# Editing a minibinder against LeuO

The binder covers a surface of helices, loops and strands on LeuO, a helix-turn-helix transcriptional regulator from Pseudomonas. The patch mixes positively charged, small polar and nonpolar side chains.

Target sequence, possibly a single domain: MKRNDLRSIDLNLLVVFEALIQERNVTRAASRLSMGQPAVSGALRRLRALFNDPLFKRTGREMKPTPRAISVAQTLGPALDSVCNAIANAQD

Starting minibinder, 86 residues: PSKYAKLFEELIEKKDKIGKEEFKKEARKLIKEFKKQEKKYEKLADKGNAKYNKLPLKEKEDIGDNLNMFVDFIYDLEVIIKELEQ

All structures and outcomes here are computed predictions, and none has been tested by experiment. Each round edits the working design, the best so far, and is compared with it.

## 1. What happens when binder Glu42 goes to Pro and Asp46 to Gln?

The variant is predicted to bind worse. Glu42, in helix 2, lies against target Pro38, which Asp46 grazes from the following loop. After the edits, the model cannot place the binder reliably. Proline lacks a backbone NH and may distort the helix, though the edits are not tested apart. Both are dropped.

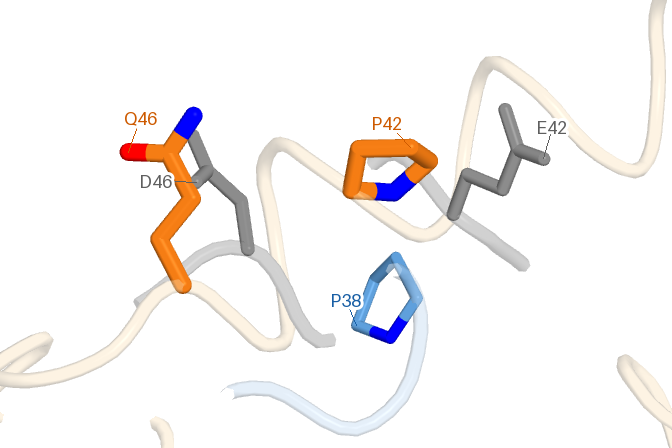
Glu42 to Pro and Asp46 to Gln near target Pro38, with old side chains gray, new ones orange and target residues blue. Here and below, any dashes link polar atoms that lie close in one sampled model; the text counts only contacts that most of the models share.

## 2. How does binder Tyr75 to Leu fare?

It ranks worse. Tyr75, in helix 4, rests against target Arg48 and Pro54, and with leucine there is no dependable docking. A flat aromatic ring can lie along both an arginine and a proline, which a shorter, branched side chain probably does less well. Tyr75 stays.

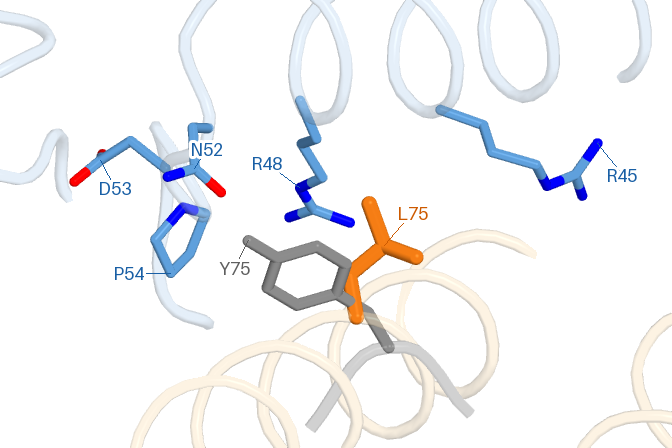
Tyr75 to Leu, with target Arg45, Arg48, Asn52, Asp53 and Pro54.

## 3. And binder Tyr75 to Asp?

By the model, this variant is less likely to bind. Aspartate could in principle pair with target Arg48, but it gives up the ring that covers Arg48 and Pro54, and the binder's placement becomes uncertain. Negative charge seems a poor substitute for that surface, so the edit is discarded.

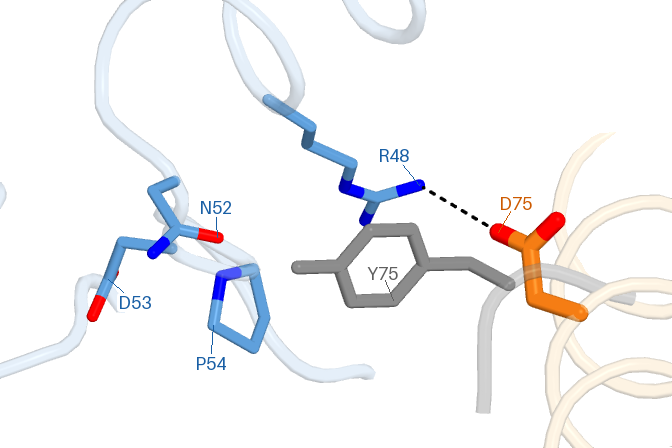
Tyr75 to Asp, with target Arg48, Asn52, Asp53 and Pro54.

## 4. What comes of binder Lys47 to Arg?

The design ranks about the same. From its loop, Lys47 hydrogen-bonds to the backbone of target Ser34 and leans on Gly36. Arginine does both and also touches Met35. Either long, positive side chain can donate a hydrogen bond to a backbone carbonyl, which may explain the tie. The working design keeps lysine.

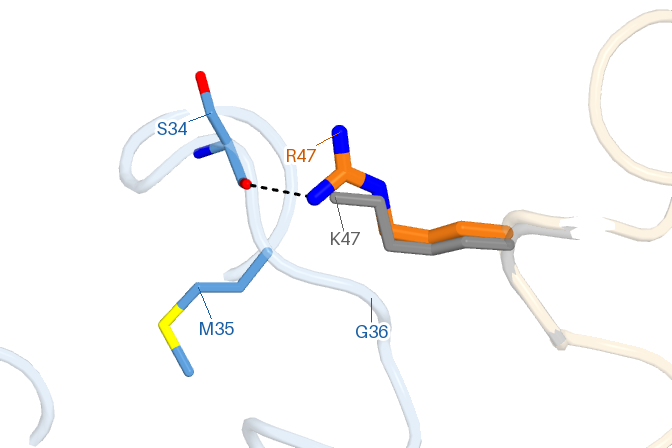
Lys47 to Arg, with target Ser34, Met35 and Gly36.

## 5. What does binder Asp72 to Ala do?

The result is inferior by the score. Asp72, in helix 4, forms a salt bridge with target Arg48. Alanine has neither the charge nor the reach for it, and the model no longer settles on a complex. The ion pair appears to help anchor the helix, and Asp72 is retained.

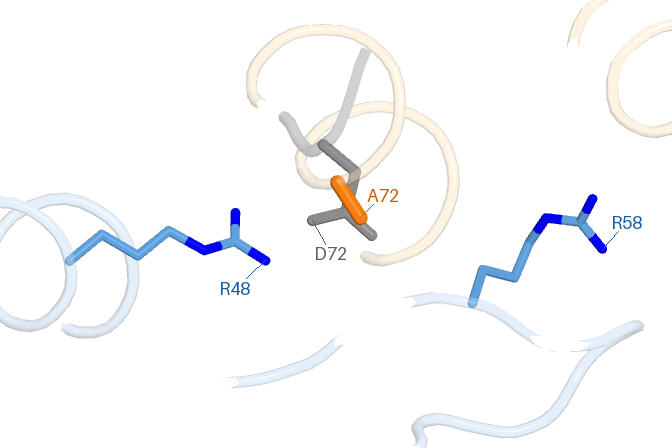
Asp72 to Ala, with target Arg48 and Arg58.

## 6. How do binder Lys60 to Tyr and Tyr75 to Met fare together?

The pair ranks worse. Lys60, in helix 4, hydrogen-bonds to target Gln37 through its backbone, which a new side chain need not disturb. Flexible methionine replaces the ring lying against Arg48 and Pro54. No trustworthy arrangement emerges. Losing the ring would fit rounds 2 and 3, but Tyr60 may contribute too, and neither edit is kept.

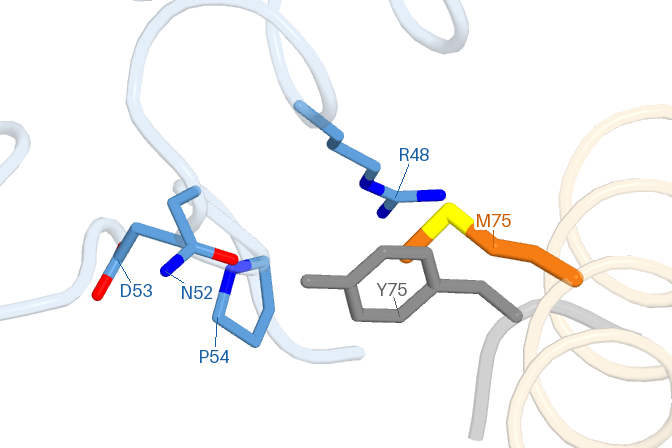
Tyr75 to Met, with target Arg48, Asn52, Asp53 and Pro54.

## 7. What about binder Ile63 to Val with Asp72 to Ala?

This combination is predicted to bind worse. Ile63, in helix 4, only brushes target Gln37, while Ala72 again removes the acid that pairs with Arg48. The docking is left in doubt. Since Ala72 alone does the same, little can be learned about the smaller valine. Both edits are set aside.

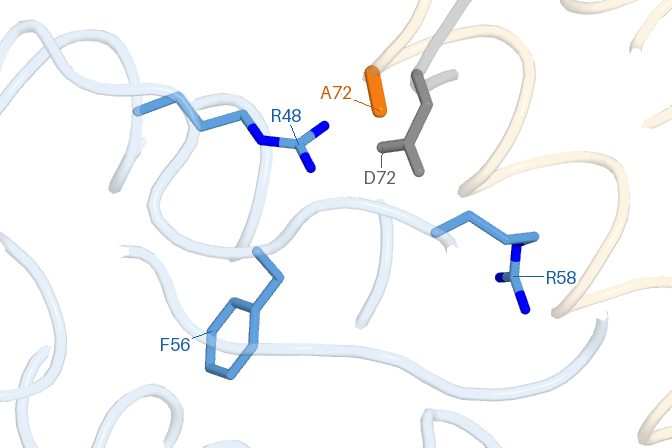
Asp72 to Ala, with target Arg48, Phe56 and Arg58.

## 8. What follows from binder Ala45 to Thr and Leu57 to Gln?

The variant ranks better. In helix 2, Ala45 sits against target Pro38, whereas threonine only skims Gln37 and Pro38. In helix 4, Leu57 grazes target Thr27, and glutamine extends that light contact to Arg28 and Ser31.

Elsewhere, binder Glu61 comes to rest on target Arg28. Binder Tyr52 and Lys60 lose their hydrogen bonds to Gln37, and binder Leu67 leaves Ser41. An amide may suit the polar patch around Ser31 better than leucine does, but these mixed changes do not clearly explain the gain, and neither edit can be credited alone. Both enter the working design.

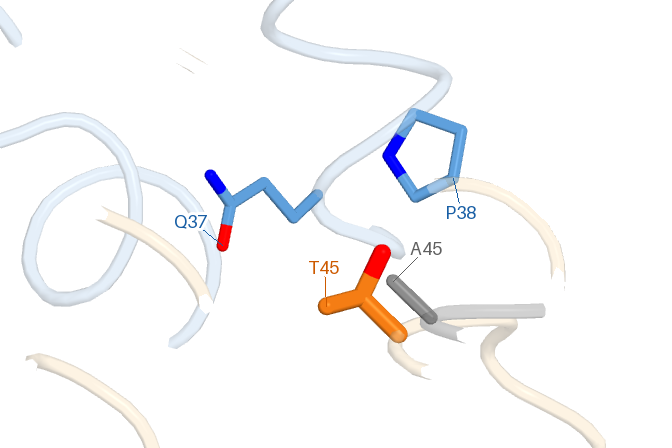
Ala45 to Thr, with target Gln37 and Pro38.

## 9. How does binder Leu67 to Phe fare?

The model makes this design more likely to bind. Leu67, in helix 4, now lies against target Gln37 alone, while phenylalanine spans Gln37, Pro38 and Ser41. The broader ring probably fills space that leucine leaves open, and aromatic faces tend to sit well on proline. Phe67 is carried forward.

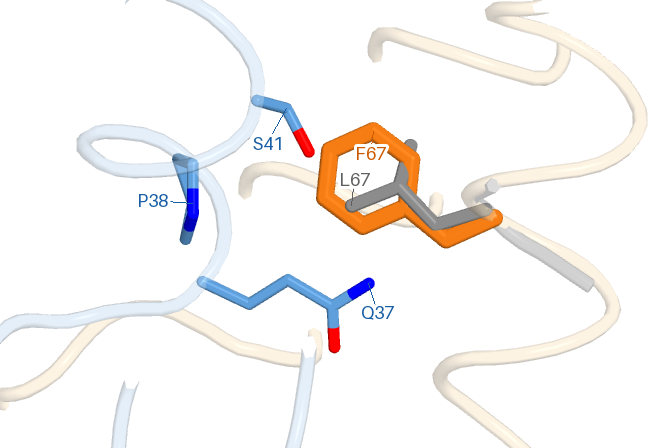
Leu67 to Phe, with target Gln37, Pro38 and Ser41.

## 10. What happens with binder Gln57 to Asn and Tyr75 to Trp?

Together they rank far worse. Asparagine, one carbon shorter, loses glutamine's light touch on target Thr27, Arg28 and Ser31 and finds no lasting partner. Tryptophan still lies against Arg48 and Pro54, as tyrosine does. Lost reach at 57 or an awkward fit of the larger ring could be responsible, but the contacts do not account for so large a drop. Neither edit stays.

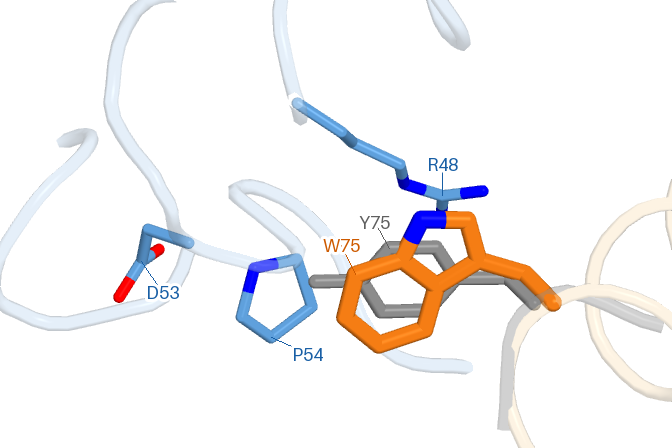
Tyr75 to Trp, with target Arg48, Asp53 and Pro54.

## 11. What does binder Asp65 to Glu do?

Predicted binding is essentially unchanged. At this stage Asp65, in helix 4, makes a backbone hydrogen bond with target Arg58. Glutamate only brushes Arg58 and Arg61, while binder Asp76 gains a salt bridge with target Lys57. The loss and gain may offset each other, with the negative charge preserved beside the arginines. Asp65 remains.

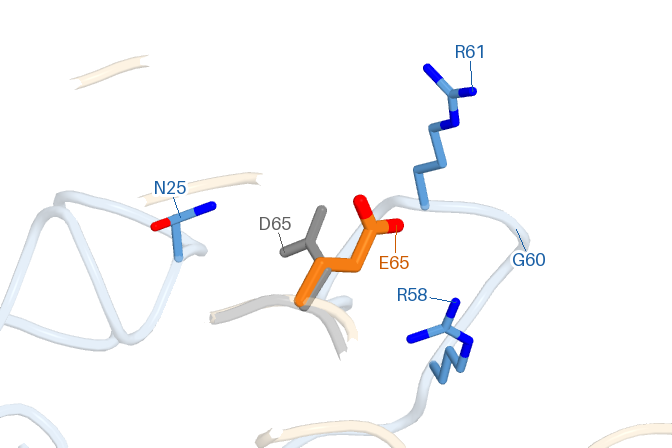
Asp65 to Glu, with target Asn25, Arg58, Gly60 and Arg61.

## 12. What comes of binder Gly64 to Ser and Phe67 to Leu?

The variant is far inferior by the score. Gly64, in helix 4, hydrogen-bonds through its backbone to target Gln37, and Phe67 covers Gln37, Pro38 and Ser41. With both replaced, the model finds no reliable placement. Leucine undoes round 9, yet earlier designs dock with it, so serine may also be crowding a close approach. That effect is not isolated, and both edits are dropped.

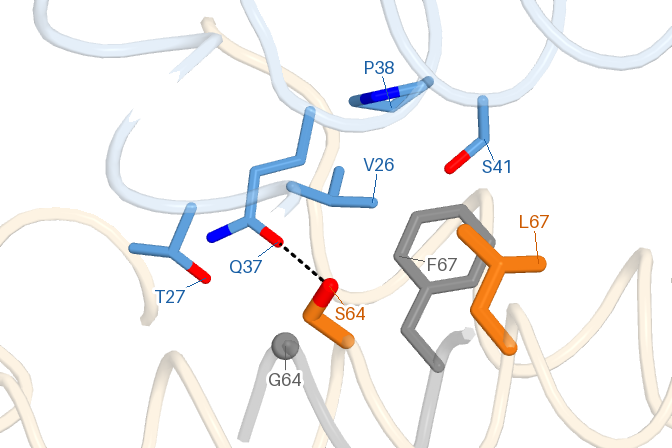
Gly64 to Ser and Phe67 to Leu, with target Val26, Thr27, Gln37, Pro38 and Ser41.

## 13. How does binder Asp72 to Glu fare?

It is predicted to bind far better. Glutamate keeps the salt bridge with target Arg48 and also settles against Arg58 and Met63. Further along the helix, binder Gln57 gains a hydrogen bond to target Ser31, and binder Asp65 rests on Arg61. The extra methylene seems to let the acid hold its partner while reaching the target's strands, perhaps seating the whole helix better. Glu72 joins the working design.

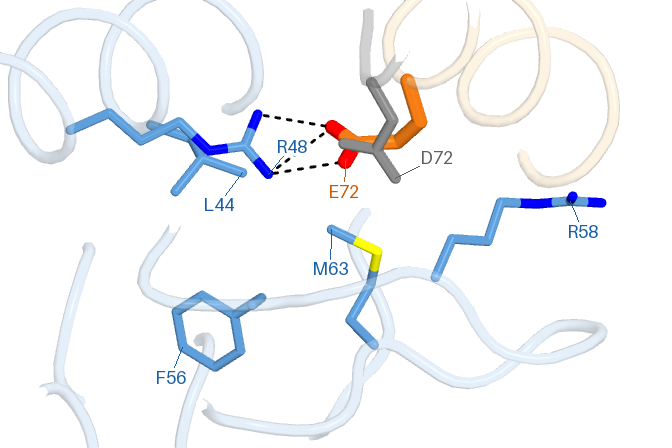
Asp72 to Glu, with target Leu44, Arg48, Phe56, Arg58 and Met63.

## 14. What about binder Lys58 to Arg?

The ranking is about level. Lys58, in helix 4, sits near target Arg61, an unfavorable meeting of like charges. Arginine has no persistent contact with the target but is still positive. Neither side chain appears to contribute much, and lysine is kept.

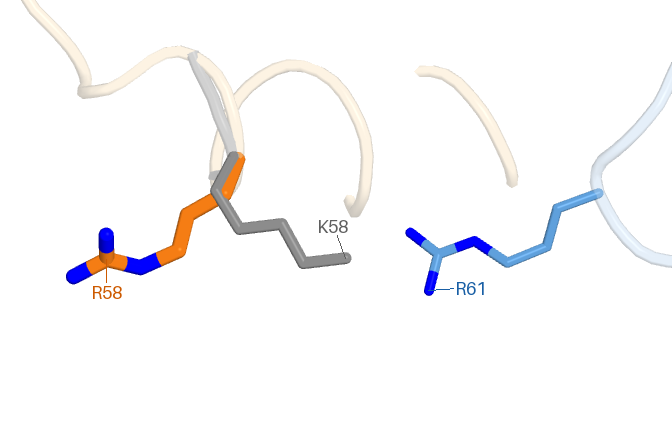
Lys58 to Arg, with target Arg61.

## 15. What follows from binder Val71 to Arg?

This design is far less likely to bind, by the model. Val71, in helix 4, just grazes target Ser41. Arginine presses against that residue and hydrogen-bonds to its backbone, so the added contacts do not explain the outcome. A bulky positive group may be costly near a target helix that carries Arg45 and Arg48. Val71 stays.

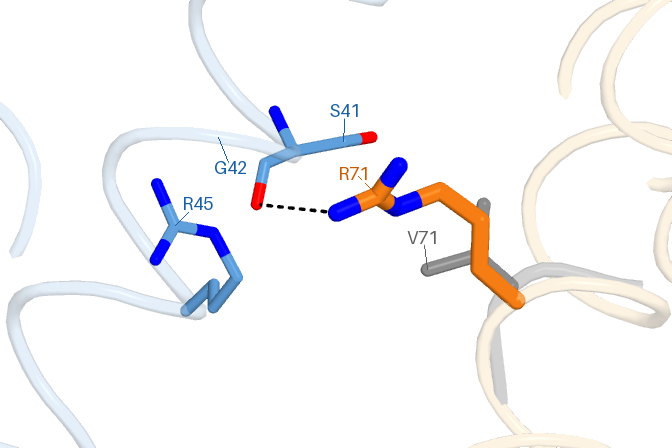
Val71 to Arg, with target Ser41, Gly42 and Arg45.

## 16. What happens with binder Gly64 to Glu and Tyr75 to Asp?

The pair ranks far worse. Glutamate adds bulk where glycine's backbone meets target Gln37, and aspartate removes the ring from Arg48 and Pro54. The model cannot dock the variant with any certainty. Asp75 already ranks worse alone in round 3, so the share due to Glu64 is unknown. Neither is adopted.

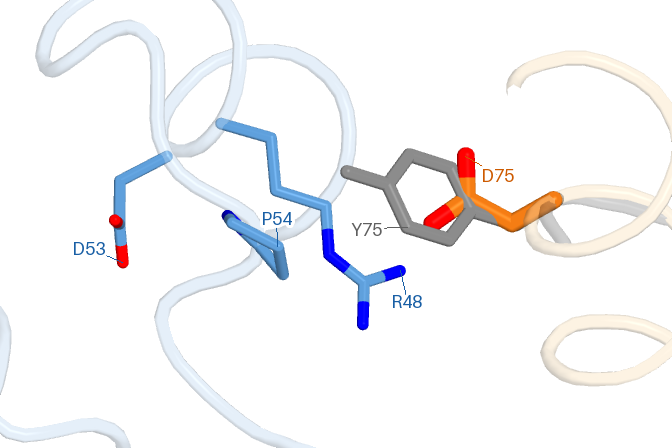
Tyr75 to Asp, with the variant laid onto the earlier design's pose beside target Arg48, Asp53 and Pro54.

## What does this target want from a binder?

The best design overall comes from round 13 and carries Ala45 to Thr, Leu57 to Gln, Leu67 to Phe and Asp72 to Glu. It ranks far better than the start, and the model is confident of its interface.

Final sequence: PSKYAKLFEELIEKKDKIGKEEFKKEARKLIKEFKKQEKKYEKLTDKGNAKYNKLPQKEKEDIGDNFNMFVEFIYDLEVIIKELEQ

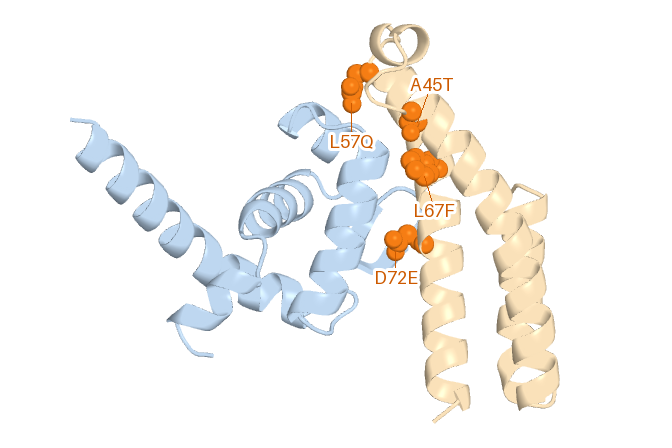
The final complex, with the target pale blue, the binder pale orange and side chains that differ from the start as orange spheres.

The predictions favor an interface carried mainly by binder helix 4, with acids facing the target's arginines. The clearest case is glutamate at 72, which pairs with Arg48 and reaches Arg58 and Met63. Binder Glu61 pairs with target Arg28, and binder Asp62 and Asp65 with Arg61, though of these only 65 is varied, and glutamate does about as well there.

They also favor aromatic rings against the target's prolines: phenylalanine at 67 on Gln37 and Pro38, and tyrosine at 75 on Arg48 and Pro54. Glutamine at 57, bonded to target Ser31, and glycine at 64, close to Gln37, look worth keeping, although both are changed only alongside other edits. Lysine and arginine serve about equally at binder positions 47 and 58.

The predictions argue against removing the acid at 72, replacing Tyr75 with leucine or aspartate, and putting arginine at 71. More tentatively, they discourage proline at 42, a shorter side chain at 57 and any added bulk at 64.